Minibinder variants against a Chromohalobacter ArsR/SmtB family metalloregulator

Target transcription factor: MQQHSIRNIAMPINIDKLLRVVANPSRAYILDMLESRGEMNVTEINAELDLSQSALSQHLKPMRDVDAVQTRRASQTIYYRIADDPALRELIEWRRRYRR

Starting binder: SRASNLSGTGRRQFRRIFERVRRQNRTARSRRRARAALKALLVAFGLGSSSEADELLDEFEEEE

Computed backbone of the complex, before any changes:
């Protein structure tokens, strides 16, 4: 059946791509922080991870590419936030509830 | 300790994720890739070892 675009569910994240991105401990931790805190700039995220800026950038890029995070520029600062996607929210909630 | 950290509600939630992924991946090749991603998810989330993840995924595939 052809989908009618009455209301675009708009940008649901492809689950296959999402799983490949979040199946990394650092990226899962970043997403968990963003979900709980709302928005964070790169300096704030880096302070929690003890990574080089290049290593952090290598994590953030694939998260942006699959739309797991969104950015907002305010002046000279870029802020990251977790995307409002039901599958992503379910994964992060599930991780919180059952992680060792 | 548990062989996996999934029981009851957690296992049911993961089964739903598994089913959603399988519906979106209909070829043998795409299903192998999706299984690898699901396995990596379990390990990365601290919900089991590599072998425990394989056992759980084998069970889910047998139940289909």
């Amino acid at each position: 059946m052809q989908q009618h675009s009455i209301r675009n569910i708009a940008m649901p994240i492809n689950i296959d791509k999402l799983l490949r991105v979040v199946a990394n401990p650092s990226r899962a931790y970043i997403l968990d922080m963003l979900e709980s805190r709302g928005e964070m700039n790169v300096t704030e995220i880096n302070a929690e991870l003890d990574l080089s800026q290049s290593a952090l950038s290598q994590h953030l890029k694939p998260m942006r590419d699959v739309d797991a995070v969104q950015t907002r520029r305010a002046s000279q600062t870029i802020y990251y936030r977790i995307a409002d996607d039901p599958a992503l929210r379910e994964l992060i909630e599930w991780r919180r509830r059952y992680r060792r | 300790s548990r062989a996996s950290n999934l029981s009851g509600t957690g296992r049911r939630q993961f089964r739903r994720i598994f089913e959603r992924v399988r519906r979106q991946n209909r070829t043998a090749r795409s299903r192998r890739r999706a299984r690898a991603a699901l396995k990596a998810l379990l390990v990365a989330f601290g919900l089991g070892s590599s072998s425990e993840a394989d056992e759980l995924l084998d069970e889910f595939e047998e139940e289909e």

Every structure and every shift in binding described here comes from computation, not measurement.

1. Q: Is the binder's Arg2→Ile variant predicted to bind less or more avidly than the starting design? A: About equally avidly. This loop position makes no lasting contact with the target as either arginine or isoleucine, which may be why trading charge for a hydrophobic group matters little. The starting design remains the current lead.

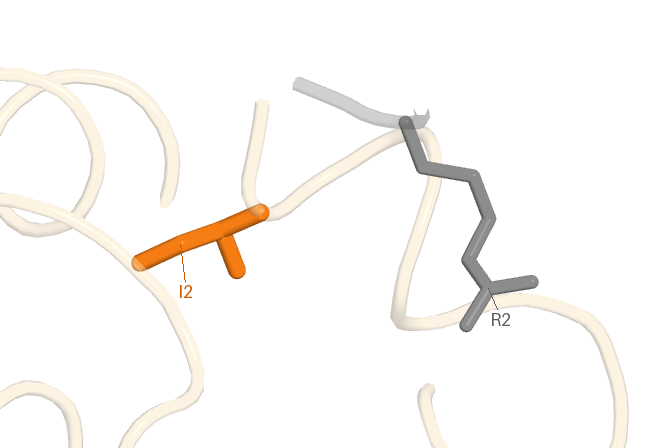
Arg2→Ile, with no target residue near enough to draw; close-ups show the old side chain in gray, the new in orange and target residues in blue. These views use one predicted model apiece and draw its polar contacts as dashes; the discussion ignores those that don't recur across predictions.

2. Q: Does predicted binding rise after Arg33→Asp + Ala44→Leu? A: No, it falls. In the current lead's second helix, Arg33 forms a salt bridge with target Asp16, though it also lies near the like-charged target Arg20, and Ala44 nestles against target Ala23, Asn24 and Pro25. The variant cannot be placed reliably. Aspartate may repel Asp16, or leucine may be too bulky, but their effects cannot be separated.

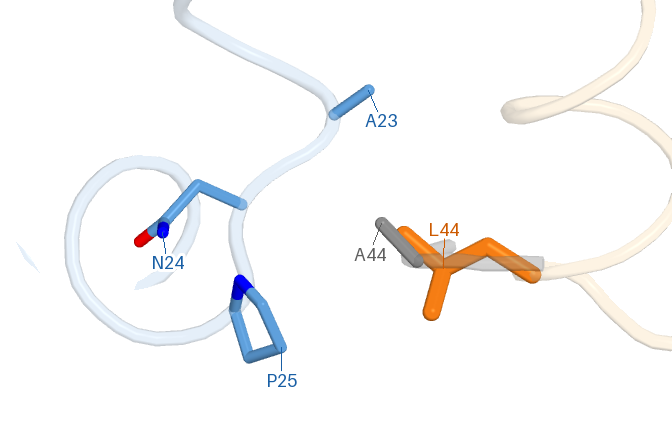
Ala44→Leu with target Ala23, Asn24 and Pro25.

3. Q: Where does Leu47→Phe stand relative to the current lead in modelled binding? A: Ahead of it. Leucine in this binder loop rests against target Trp94 and Tyr98. Phenylalanine keeps those contacts and also reaches target Arg95 and Arg99, plausibly because a broad ring suits both aromatic neighbors and long arginine side chains. The variant becomes the current lead.

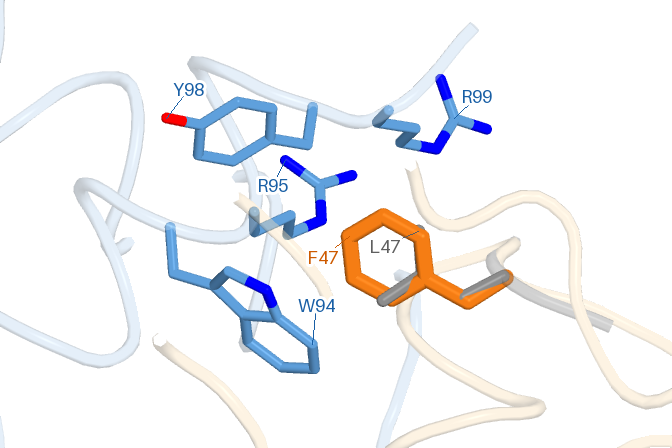
Leu47→Phe with target Trp94, Arg95, Tyr98 and Arg99.

4. Q: Following Thr9→Pro + Phe47→Ile, how does the binder compare with the current lead? A: It is predicted to bind far better. In the first helix, Pro9 only grazes target Tyr98, which threonine lay against. Ile47 gives up target Arg95 but retains Trp94, Tyr98 and Arg99. Binder Gly46 gains a hydrogen bond between its backbone and that of target Arg100, while binder Val21 and Leu41 pick up target Leu19 and Val22, respectively. The binder may seat more snugly overall, though neither mutation can take sole credit. Both are carried forward.

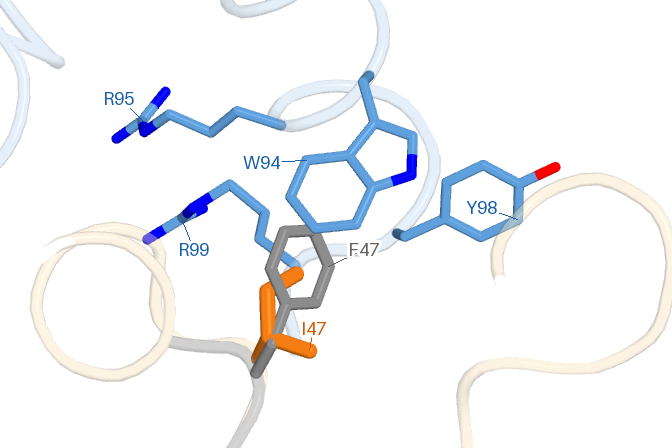
Phe47→Ile with target Trp94, Arg95, Tyr98 and Arg99.

5. Q: Could Gly46→Pro weaken the interaction with the target? A: Yes, it is expected to weaken it greatly. Glycine in this loop supplies the backbone hydrogen bond to target Arg100, and with proline no dependable complex emerges. Proline lacks an amide hydrogen and restricts backbone angles, so it probably cannot adopt the shape needed here.

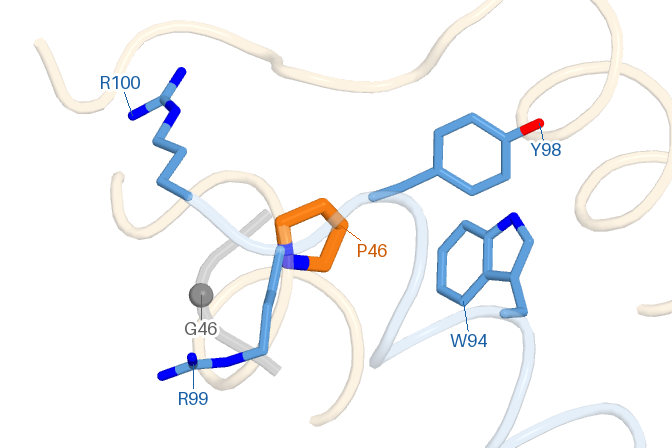
Gly46→Pro, overlaid on the earlier design's pose, with target Trp94, Tyr98, Arg99 and Arg100.

6. Q: Is Leu41→Phe predicted to improve on the current lead? A: No, it is a large step backward. From the second helix, Leu41 fits against target Leu19, Val22 and Ala23. Phenylalanine leaves Ala23 and reaches target Leu91 and Trp94, but binder Ala44 loses target Asn24 and Pro25, and binder Phe45 loses Leu91. The ring seems to win its contacts by displacing its neighbors.

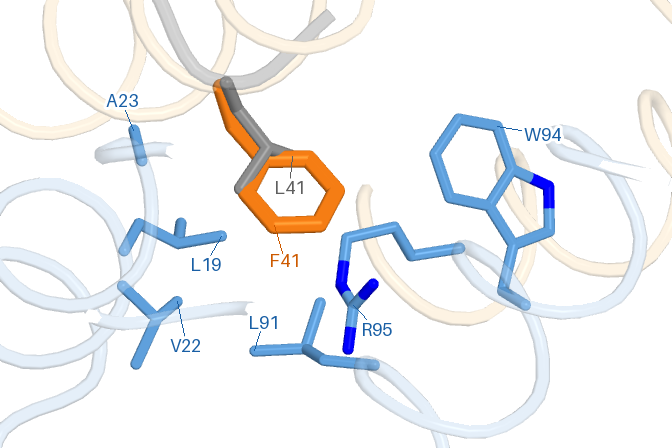
Leu41→Phe with target Leu19, Val22, Ala23, Leu91, Trp94 and Arg95.

7. Q: Should the Leu41→Pro variant bind less or more avidly than the current lead? A: Far less avidly, by prediction. No trustworthy bound arrangement is found. Proline probably fails to fill leucine's place against target Leu19, Val22 and Ala23, and it may also kink the helix. Together with the phenylalanine result, this suggests a site that is particular about shape.

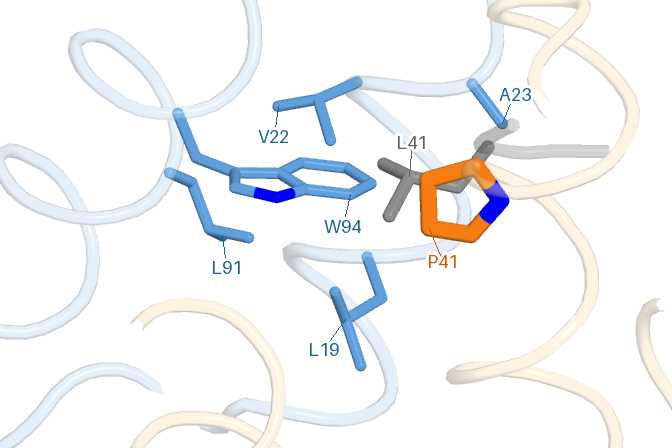
Leu41→Pro with target Leu19, Val22, Ala23, Leu91 and Trp94.

8. Q: Does computed binding rise after Ala40→Trp? A: No, it falls. Ala40, in the second helix, only brushes target Ala23, and tryptophan does no more despite its size. Meanwhile, binder Val21 loses target Leu19 and binder Ile47 loses target Arg99. The added bulk appears to unsettle the fit without finding a surface to cover.

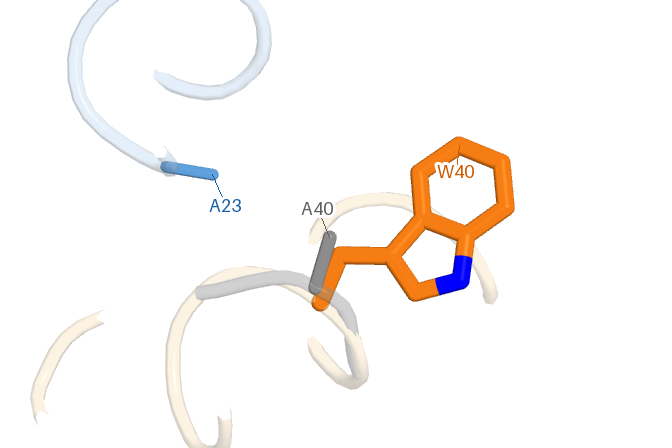
Ala40→Trp with target Ala23.

9. Q: Where does Ala44→Leu + Glu52→Asn stand against the current lead in predicted binding? A: Far behind it. Ala44 sits close against target Ala23, Asn24 and Pro25, whereas Glu52, in the third helix, has no consistent target partner in the current lead. The variant's placement is uncertain. Both variants containing Leu44 fare poorly, which hints at crowding there, although neither tests that mutation alone.

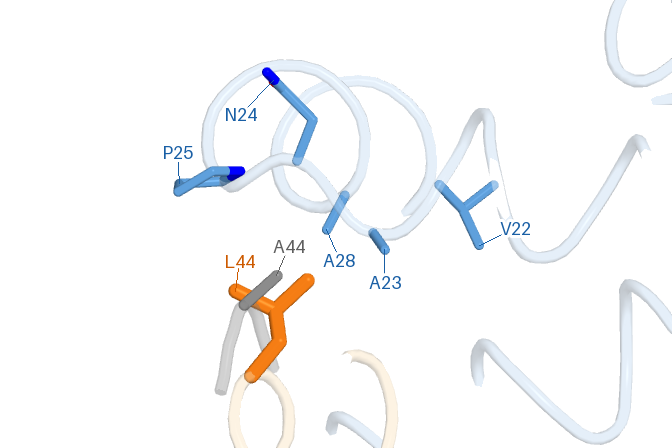
Ala44→Leu with target Val22, Ala23, Asn24, Pro25 and Ala28.

10. Q: Following Ala37→Leu, how does the binder compare with the current lead? A: It is modelled to bind better. Alanine at this second-helix position touches target Leu19. Leucine holds that contact and extends to target Arg20, likely covering more hydrophobic surface, including the nonpolar stem of the arginine. This variant takes over as the current lead.

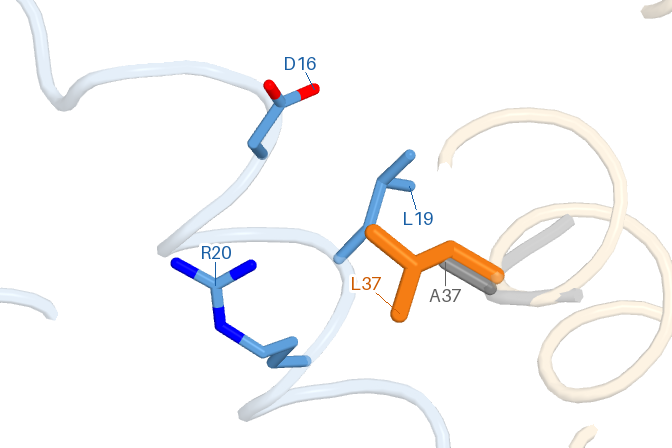
Ala37→Leu with target Asp16, Leu19 and Arg20.

11. Q: Could Leu6→Ile weaken the interaction? A: Yes, weaker binding is predicted. Leu6, in the loop before the first helix, lies against target Trp94 and Tyr98, but isoleucine keeps only Trp94. The side chains are equal in size, so branching nearer the backbone is the likely reason that Tyr98 slips out of reach.

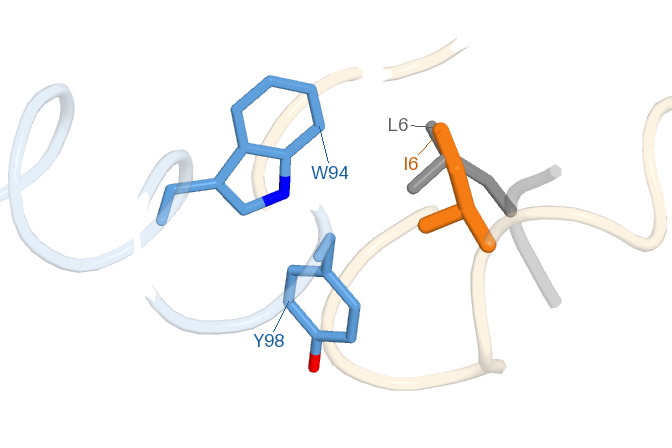
Leu6→Ile with target Trp94 and Tyr98.

12. Q: Is Ala40→Tyr predicted to be an improvement on the current lead? A: No, a step backward. Like alanine, tyrosine merely skims target Ala23. Binder Arg16 gains a salt bridge with target Glu90, but binder Leu38 parts from target Leu19. As with tryptophan, a large ring here seems to disturb hydrophobic contacts elsewhere while adding little itself.

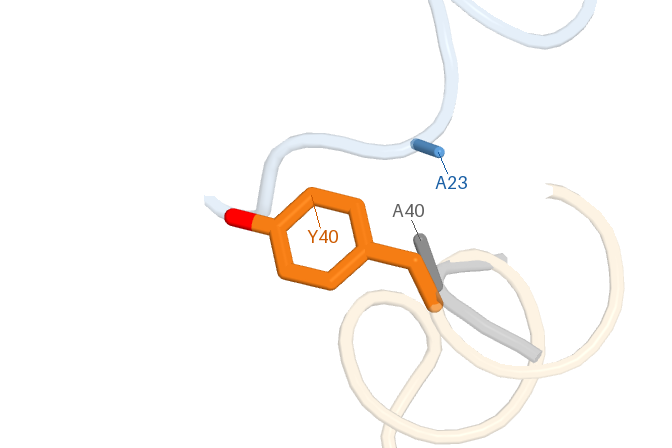
Ala40→Tyr with target Ala23.

13. Q: Is the Asn5→Thr variant expected to bind less or more avidly than the current lead? A: About equally avidly. Asparagine in this loop leans on target Arg100, which threonine scarcely reaches, and binder Leu41 loses target Val22. The asparagine contact apparently contributes little. The current lead is unchanged.

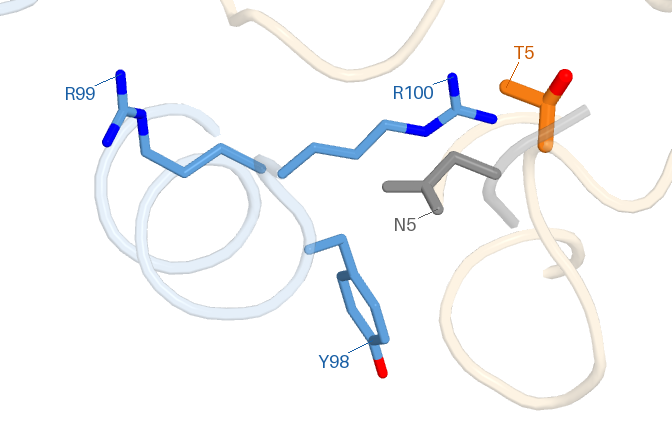
Asn5→Thr with target Tyr98, Arg99 and Arg100.

14. Q: Does predicted binding rise after Gly46→Thr? A: No, it falls sharply. The backbone hydrogen bond to target Arg100 disappears, threonine makes only glancing contact with target Tyr98 and Arg99, and binder Ile47 loses Arg99. New first-helix contacts with target Ala87 and Glu90 do not compensate. Since proline also does badly, the loop probably relies on a conformation that glycine adopts most easily.

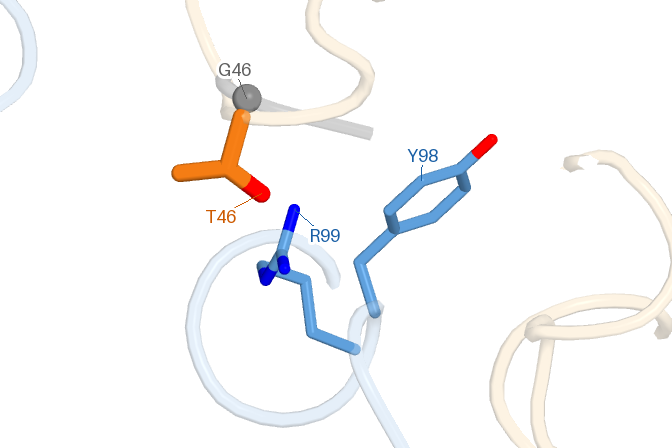
Gly46→Thr with target Tyr98 and Arg99.

15. Q: Where does Ile47→Leu stand relative to the current lead in computed binding? A: Behind it. Leucine still meets target Trp94, Tyr98 and Arg99, but the backbone hydrogen bond that Ile47 makes to target Arg100 in the current lead is gone. Binder Leu41 gains target Leu91 and Trp94 without making up the difference. Isoleucine's branching may hold the loop in a better shape for hydrogen bonding.

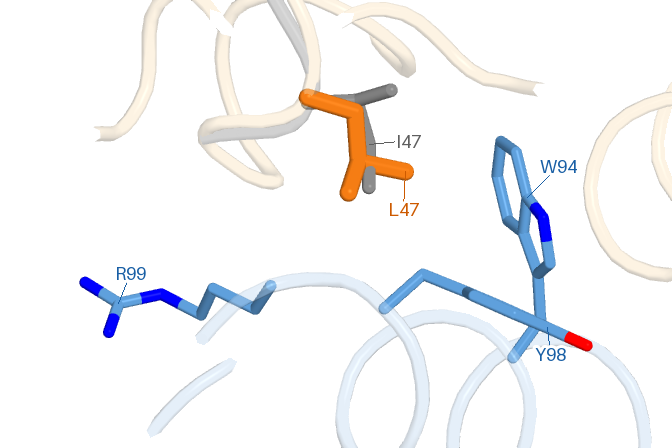
Ile47→Leu with target Trp94, Tyr98 and Arg99.

16. Q: Following Gln24→Thr, how does the binder compare with the current lead? A: It is predicted to bind comparably. Gln24, in the first helix, has only faint contact with target Ile15, and threonine is similarly loose against target Ile15 and Asp16. The position seems peripheral, and the mutation is not kept.

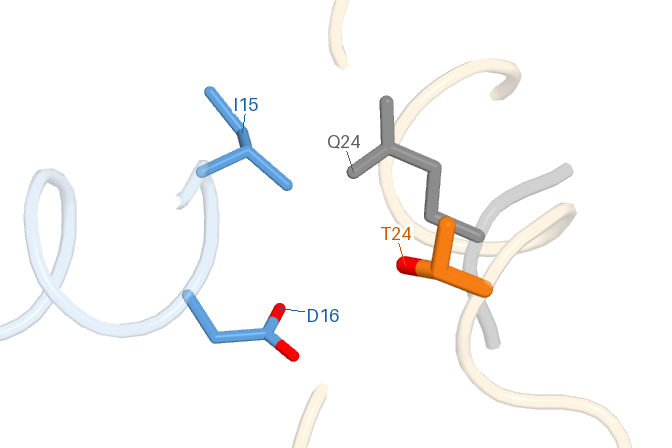
Gln24→Thr with target Ile15 and Asp16.

17. Q: Could the binder mutation Arg20→Lys weaken the interaction? A: Unlikely; predicted binding stays similar. Both side chains are long and positively charged, and from this first-helix position each just grazes target Ala87. So conservative a swap presumably changes little, and the current lead keeps its arginine.

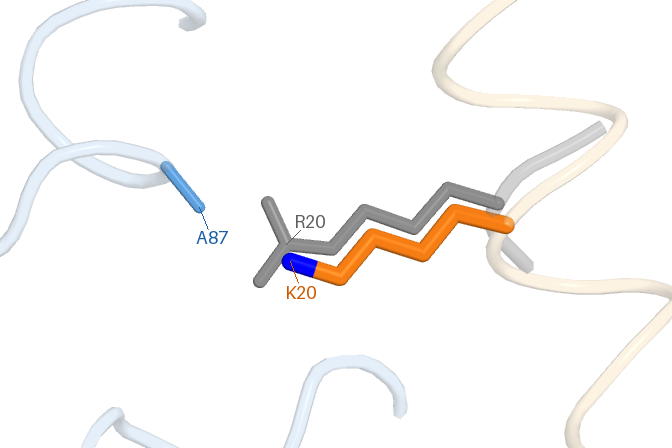
Binder Arg20→Lys with target Ala87.

The best design overall is variant 10, which differs from the start by Thr9→Pro + Ala37→Leu + Leu47→Ile. It is predicted to bind far better than the starting design, and its interface is modelled with confidence.

Final binder: SRASNLSGPGRRQFRRIFERVRRQNRTARSRRRARALLKALLVAFGIGSSSEADELLDEFEEEE

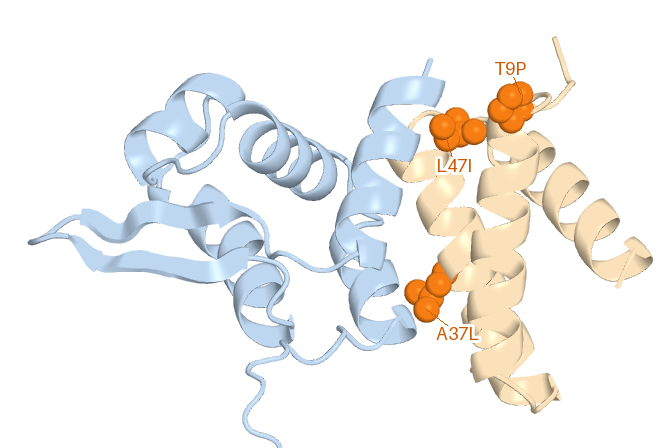
The final complex, with the target in pale blue, the binder in pale orange and side chains that differ from the start as orange spheres.

The predictions favor a binder that covers two largely hydrophobic regions of this target. Around target Trp94 and Tyr98, binder Leu6 and Ile47 touch both rings, Phe14, Leu42 and Phe45 gather on Trp94, and the Gly10 backbone provides hydrogen bonds. Shape matters even at equal size: leucine is preferred at position 6 and isoleucine at 47. Glycine is strongly favored at 46, where it joins Ile47 in backbone hydrogen bonding to target Arg100. Pro9 is retained, but its own contribution is unknown.

Along target Leu19 to Pro25, the predictions favor leucine at binder positions 37 and 41, alanine at 40 and, less certainly, alanine at 44. In the final model, polar contacts link binder Gln13, Asn25 and Glu52 to target Glu90, Asp16 and Arg100, respectively, though none is tested alone. Binder positions 2, 5, 20 and 24 tolerate the substitutions tried. The changes to avoid, by prediction, are replacing Gly46, putting proline or phenylalanine at 41, and adding a bulky ring at 40.